The target is a carbonic anhydrase from Helicobacter.

Target sequence: MKAFLGALEFQENEYEELKELYESLKTKQKPHTLFISCVDSRVVPNLITGTKPGELYVICNMGNVNPPKTSYKESLSTIASIEYAIAHVGVQNLIICGHSDCGACGSVHLIHDETTKAKTPYIANWIQFLEPVKEELKNHPQFSNHFAKRSWLTERLNARLQLNNLLSYDFIQEKASKNELKIFGWHYIIETGRIYNYNFESHFFEPIGETIKQRKSHENF

Starting minibinder sequence: NKEEIAELVKEVLEEVEGMPFEDISDKIWKYVKKFIKKHGDKSNKKDFEDFFYEVLDIVLDKLEEE

Here is the predicted structure of the unmutated complex.
């Protein structure tokens, strides 16, 4: 099995290069960023952020979902993990990252589908978190006629929804209002490597290079 | 107005032919951002988003005709 051989290779050959880093992390972690993304195998948080072990506190689930505070119990593990990262560990940044070709986003048409409920009841229950995305798509009927338009819009609407749901929590709002937590929404394009950052003024995902330019001219990152 | 929008669409179409959808959407975003800034209107966050979708729809329809 490849995973077993890979683990042996890591401990015998790769770990030595990381040894000093891991010794410094032996009894504590000090990540600077909470990174929330999908379980999709093509999304590798440390790779796309250029970060090393210990820098990211990572949470993953299908569709990078965070329920709003009114229904936090529907994904309690997710919300408890977020609270731990922010209130206890003390991360200074929160990034929620959607991605292209998202399986959960591609399934919005299956929300409340009876065959899906019968065959895959847990998935059927989970994708209901995207109900607001399904409803919002009704306001953009031109996008339903074109696969590329529909996929493009659905994935961005979901990323925006999940970001807005996080902002419904008092403990997140409090840290953000004190400038103790910076919050970002990302969208990652698997086939190009491009990352887009959500602009809270325009409500649009802009190329991350544009965000960096703007912030250097007004404030440091 | 219709004349300014038609000129914007023409400029976009000249640049985006043959591009994949993500590149087309990026170009439209830049043109719409510049257009709104140049015309100094009272447009807010919703007006930017709605205008972007309007331009995108027009551009994609014209590309499909060719």

All structures and effects described here were computed, and none has been confirmed by experiment.

## Mutant 1: W29N

W29N, in the binder's second helix, scored below the starting design. It replaced a large aromatic side chain with a small polar one. Neither sequence could be placed reliably on the target, so the loss could not be traced to a contact.

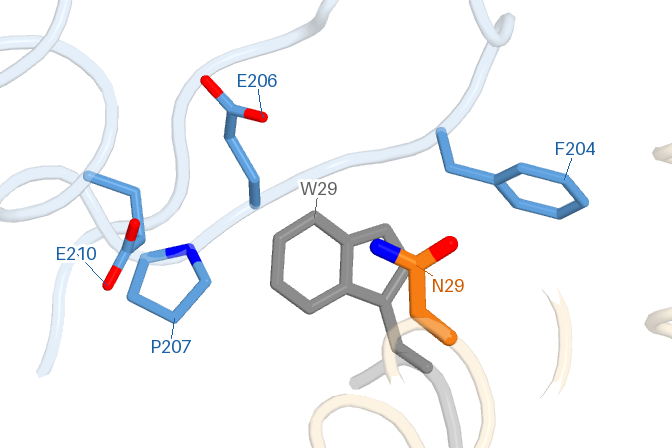
Close-up of W29N near target F204, E206, P207 and E210, with the old side chain in gray, the new one in orange and target residues in blue. The close-ups each come from a single predicted structure, whose polar contacts are dashed; a bond that most other predictions lack is treated as absent in the text.

## Mutant 2: Y53V/D57Y

The predicted effect of Y53V/D57Y, in the binder's third helix, was negative. The pair removed an aromatic ring from one position and put one in place of an acid a turn later. The binding mode remained uncertain, and neither substitution could be blamed individually.

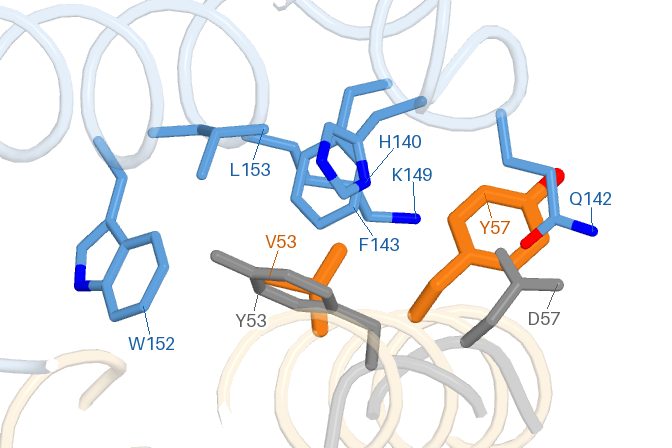
Y53V/D57Y with target H140, Q142, F143, K149, W152 and L153.

## Mutant 3: F21R/D26N/L60I

Computed binding went down with F21R/D26N/L60I. In the second helix, an aromatic residue became positively charged and an acid became neutral, while a leucine in the third gave way to its isomer. With no dependable placement before or after, contacts offered no explanation.

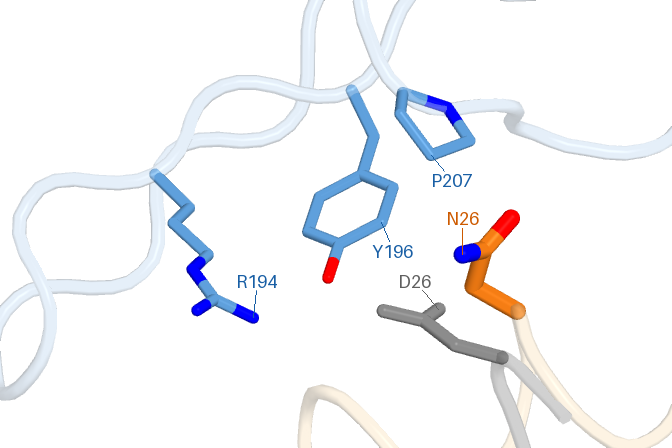
The D26N substitution beside target R194, Y196 and P207.

## Mutant 4: E22K

E22K, a charge reversal in the binder's second helix, was predicted to destabilize the complex. How the two proteins met was still unresolved, leaving the cause unclear. The starting sequence remained the best design so far.

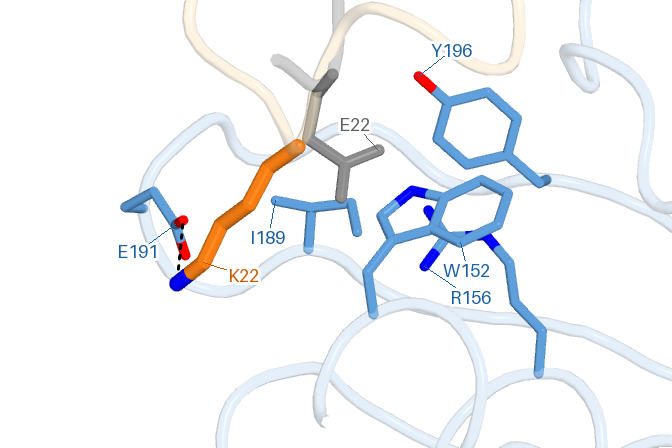
E22K shown with target W152, R156, I189, E191 and Y196.

## Mutant 5: E49L/L56F

With E49L/L56F, both in the third helix, the modelled interaction got stronger, and the pair was carried forward. The binder now took up a defined position. Its F56 lay against F143 and W152 on the target's helices, while its L49 only grazed target R160, S202, H203 and F204.

The phenylalanine may have supplied an anchor on an aromatic patch, and removing the acid may have made position 49 easier to bury. Because the substitutions came together, their shares of the gain were unknown.

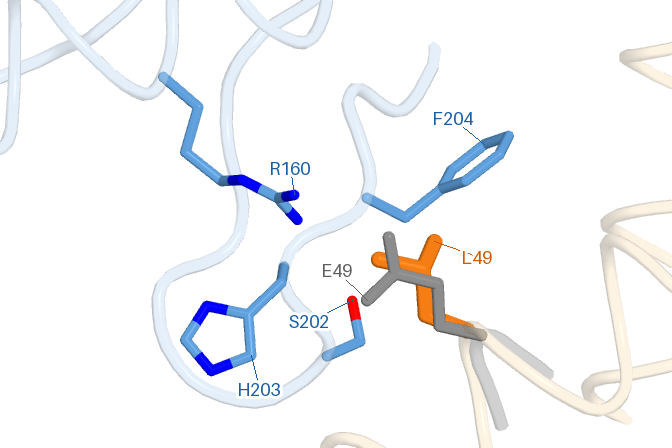
The E49L substitution among target R160, S202, H203 and F204.

## Mutant 6: W29Q

W29Q scored below the best design so far. The binder's tryptophan had covered target F204, E206, P207 and E210, along a strand and just beyond it. With glutamine there, the binder could no longer be positioned with confidence, suggesting that the broad indole ring helped to seat the second helix.

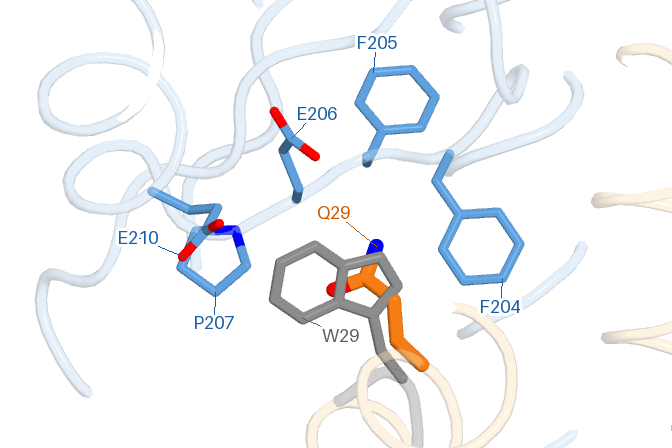
W29Q alongside target F204, F205, E206, P207 and E210.

## Mutant 7: W29N

W29N, this time on the E49L/L56F background, made the modelled interaction weaker. The tryptophan's contacts with the target stretch from F204 to E210 again gave way to an uncertain binding mode. Both amides probably offered too little nonpolar surface to replace the ring, and W29 was retained.

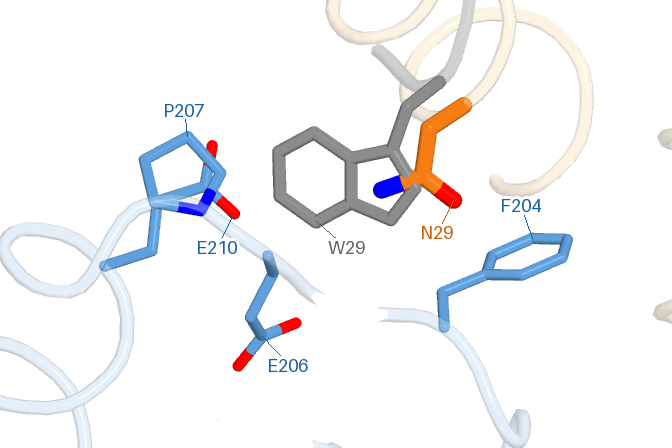
W29N next to target F204, E206, P207 and E210.

## Mutant 8: D26Q

D26Q, in the second helix, was predicted to stabilize the complex and was kept. The aspartate had formed a salt bridge with target R194 and had both touched and hydrogen-bonded to Y196. Glutamine gave up those polar bonds, but rested against target Y196, F204 and P207 and hydrogen-bonded to the backbone of F205. Its extra length and neutral amide seemed better suited to this partly nonpolar strand surface.

Neighboring binder residues adjusted too. E22 gained a hydrogen bond to target W152 and contact with Y196, while W29 left target E206, P207 and E210 and reached S202.

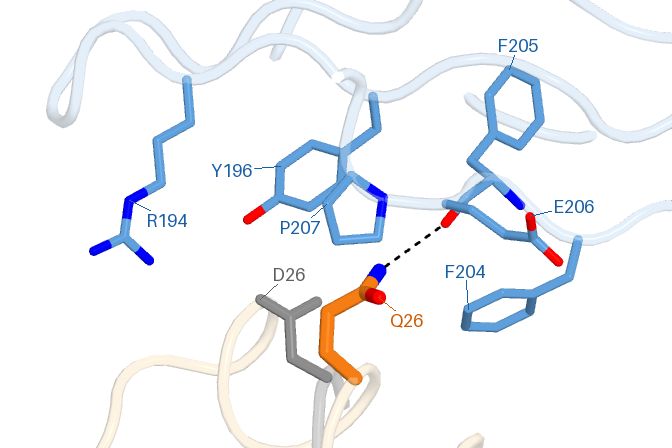
D26Q with target R194, Y196, F204, F205, E206 and P207.

## Mutant 9: D57A

Computed binding went up with D57A, in the third helix, and this mutant became the best design so far. The aspartate had touched target Q142 and formed a salt bridge with K149. Alanine lost the bridge, kept Q142 and added F143, and binder E64 came into contact with target H146. A small, helix-favoring side chain may have fitted beside the aromatic ring well enough to outweigh the lost charge pair.

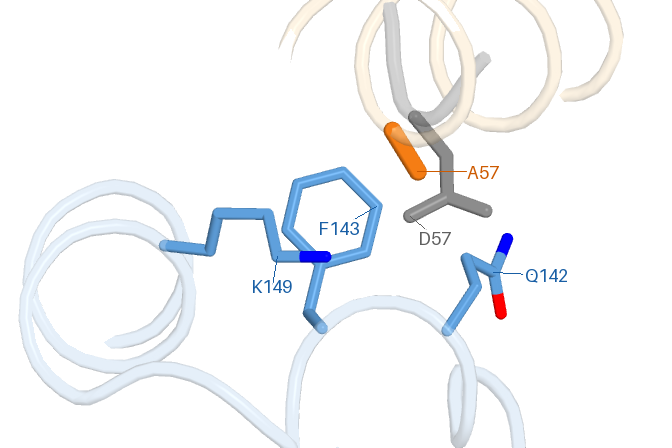
D57A near target Q142, F143 and K149.

## Mutant 10: F21I

The predicted effect of F21I, in the second helix, was positive, so it was carried forward. Phenylalanine had leaned on target A148 and K149, whereas isoleucine met W152. Binder E22 lost its contact with target Y196. The more compact hydrophobic side chain plausibly improved the fit around the target tryptophan, which binder F56 also contacted.

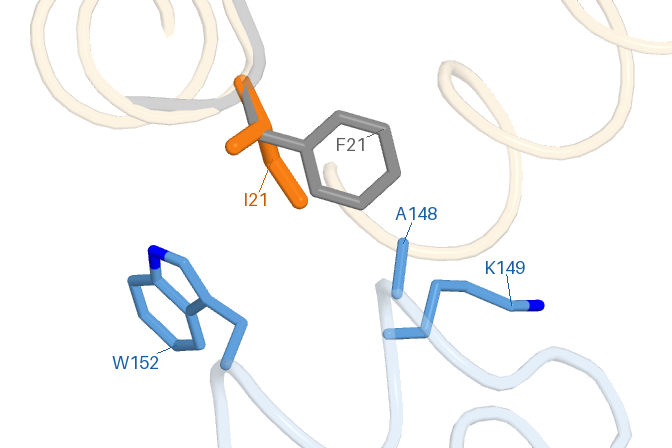
F21I beside target A148, K149 and W152.

## Mutant 11: Q26F

Q26F was predicted to destabilize the complex, and glutamine stayed. The phenylalanine still touched target P207 and reached E210, but lost Y196, F204 and the hydrogen bond to the F205 backbone. Together with D26Q, this suggested that the site favored a slender, neutral side chain with a polar tip over either a short acid or a bulky ring.

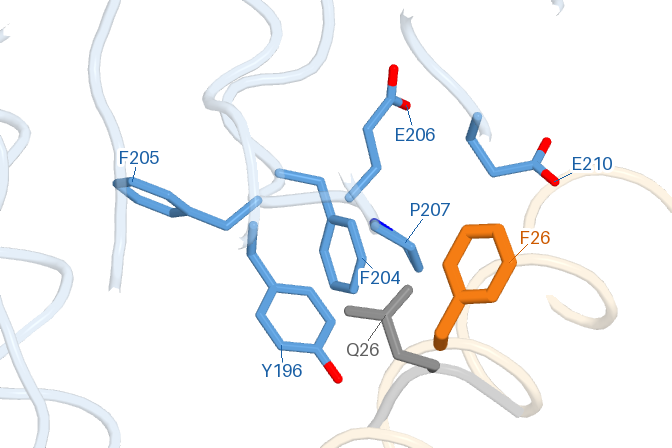
Q26F among target Y196, F204, F205, E206, P207 and E210.

## Mutant 12: D61Q

The modelled interaction got weaker with D61Q, late in the third helix. The binder's salt bridge to target K149 became a neutral hydrogen bond. Elsewhere, binder E22 lost its salt bridge to target R156 and ended up near the like-charged E191. Both electrostatic changes could have contributed. With D57 already gone, D61 may have been especially useful as a partner for the lysine.

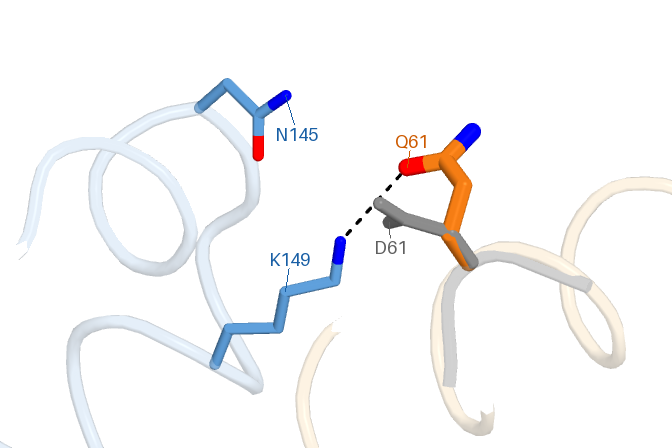
D61Q shown with target N145 and K149.

## Mutant 13: E64Q

E64Q, near the binder's C-terminus, left computed binding essentially unchanged and was not adopted. Glutamate and glutamine each touched target H146, a loop residue, and hydrogen-bonded to it. The negative charge appeared dispensable when an amide could make the same interactions.

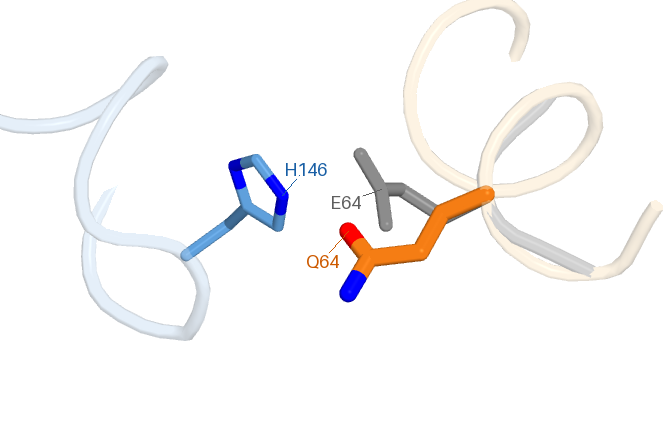
E64Q next to target H146.

## Mutant 14: L49F

L49F, in the third helix, scored far below the best design so far. At this stage the leucine rested against target H203, and phenylalanine did the same, so the contacts did not explain the large drop. The bigger, more rigid ring may have been hard to accommodate beside the target strand.

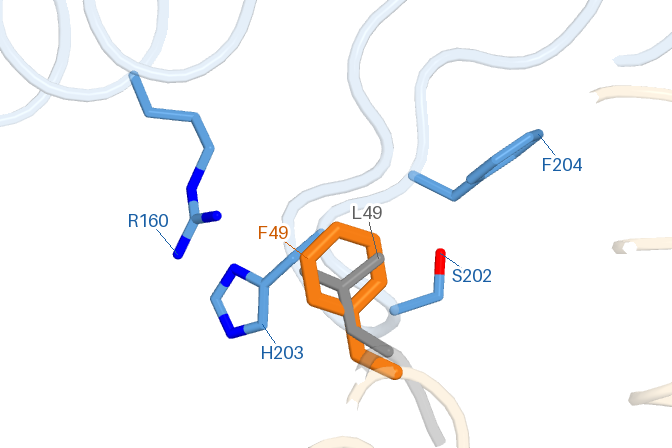
L49F with target R160, S202, H203 and F204.

## Mutant 15: F48P/E54D/L60I

Computed binding went up for F48P/E54D/L60I, and all three substitutions in the third helix were carried forward. Binder position 48 had no persistent target contact as either phenylalanine or proline. At 54, the shorter acid preserved a hydrogen bond to target Q142. At 60, isoleucine retained the leucine's contact with target K149 and added H146.

The added contact could have helped, as could an effect of proline on the helix's shape, but no substitution was isolated. L60I had also been part of the lower-scoring mutant 3, with different companions and on a different background.

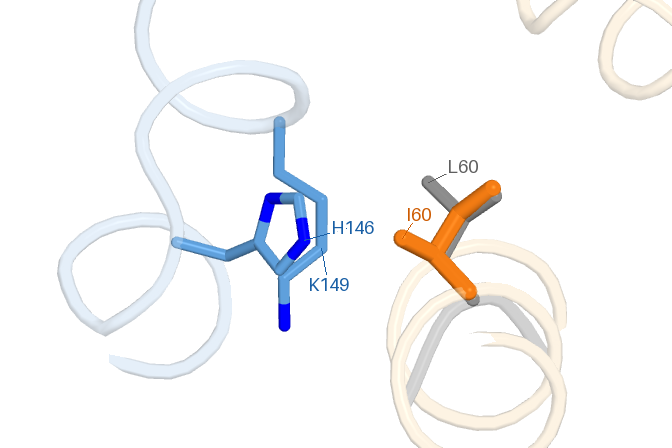
The L60I substitution near target H146 and K149.

## Mutant 16: F52I

F52I, in the third helix, was predicted to destabilize the complex severely. The phenylalanine had spanned target W152 and F204, linking the helical and strand sides of the site. Isoleucine reached only F204. Binder Y53 picked up a contact with W152, but this apparently could not replace a ring lying between the target's aromatic residues.

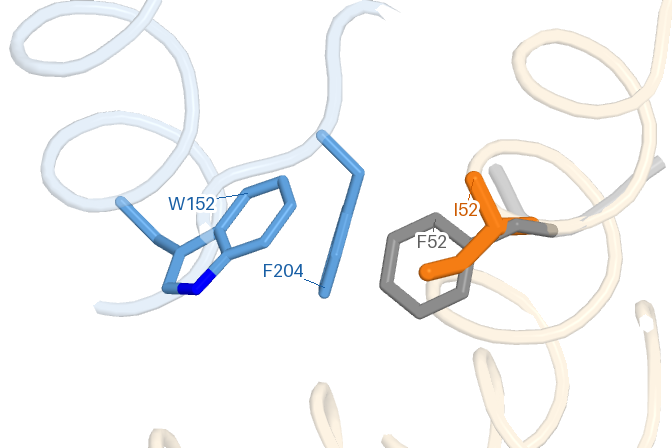
F52I with target W152 and F204.

## Mutant 17: E64D

The predicted effect of E64D was about neutral, and glutamate was retained. Both acids touched target H146. As with E64Q, the result suggested that this end of the binder tolerated modest changes to a polar side chain.

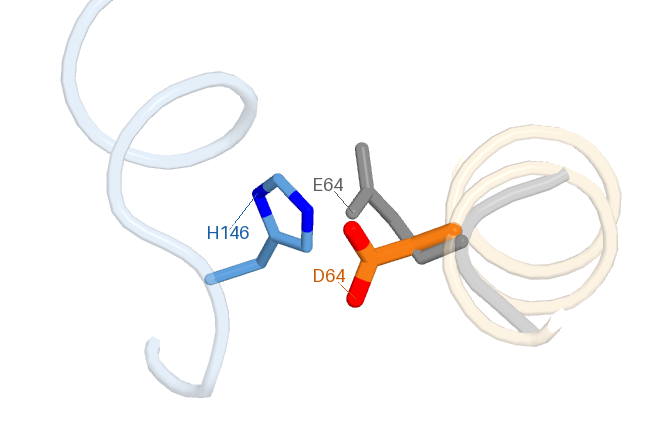
E64D beside target H146.

## Mutant 18: F56I

With F56I, in the third helix, the modelled interaction got much weaker. Isoleucine still touched target F143 and W152, as phenylalanine had, but binder I21 lost W152 and also A148, which it had reached by this stage. The flat ring probably filled the aromatic patch more completely and helped to hold the neighboring binder helix against the target.

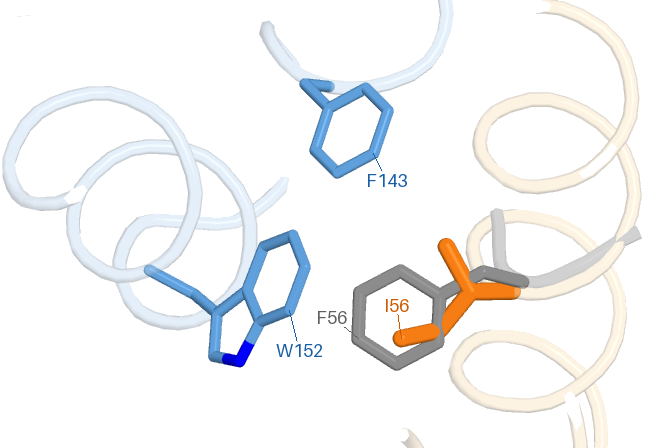
F56I shown with target F143 and W152.

## What the predictions favor

The best design overall was mutant 15, which carried F21I/D26Q/F48P/E49L/E54D/L56F/D57A/L60I relative to the start. Its computed binding was far above that of the starting design, and its interface was predicted with confidence.

Final sequence: NKEEIAELVKEVLEEVEGMPIEDISQKIWKYVKKFIKKHGDKSNKKDPLDFFYDVFAIVIDKLEEE

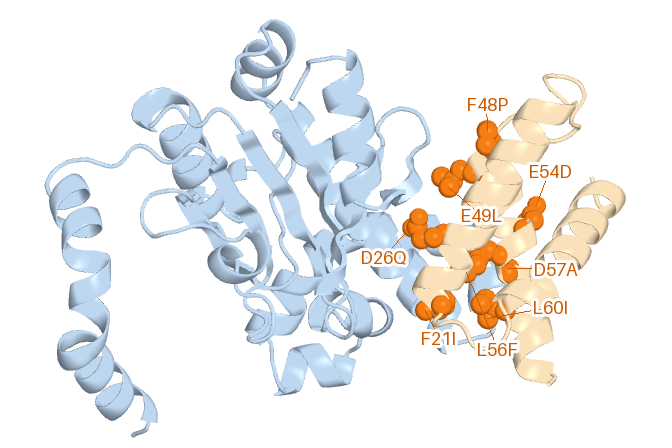
The whole final complex, with the target in pale blue, the binder in pale orange and side chains that differ from the start as orange spheres.

The predictions favored an aromatic core facing target F143, W152 and F204. Binder F52 and F56 supplied it, and isoleucine at either position carried a large penalty. Binder W29, against target S202 and F204, was preferred to either amide. Binder Y53 also lay on this surface, touching target H140, F143 and L153, but was never tested alone.

Around the core, compact side chains did better: isoleucine at binder position 21 by target A148 and W152, leucine at 49 by H203, and alanine at 57 by Q142. At 26, the preference was for glutamine, which combined nonpolar contact with a hydrogen bond to the target's F205 backbone.

Acids on the binder met the target's basic residues, with E22 paired to R156, D23 to R194 and D61 to K149. The case for keeping the charge was clearest at 61, while position 64 accepted glutamate, glutamine or aspartate. The predictions argued against shrinking the core aromatics, placing phenylalanine at 21, 26 or 49, or keeping aspartate at 26 and 57 just for its salt bridges.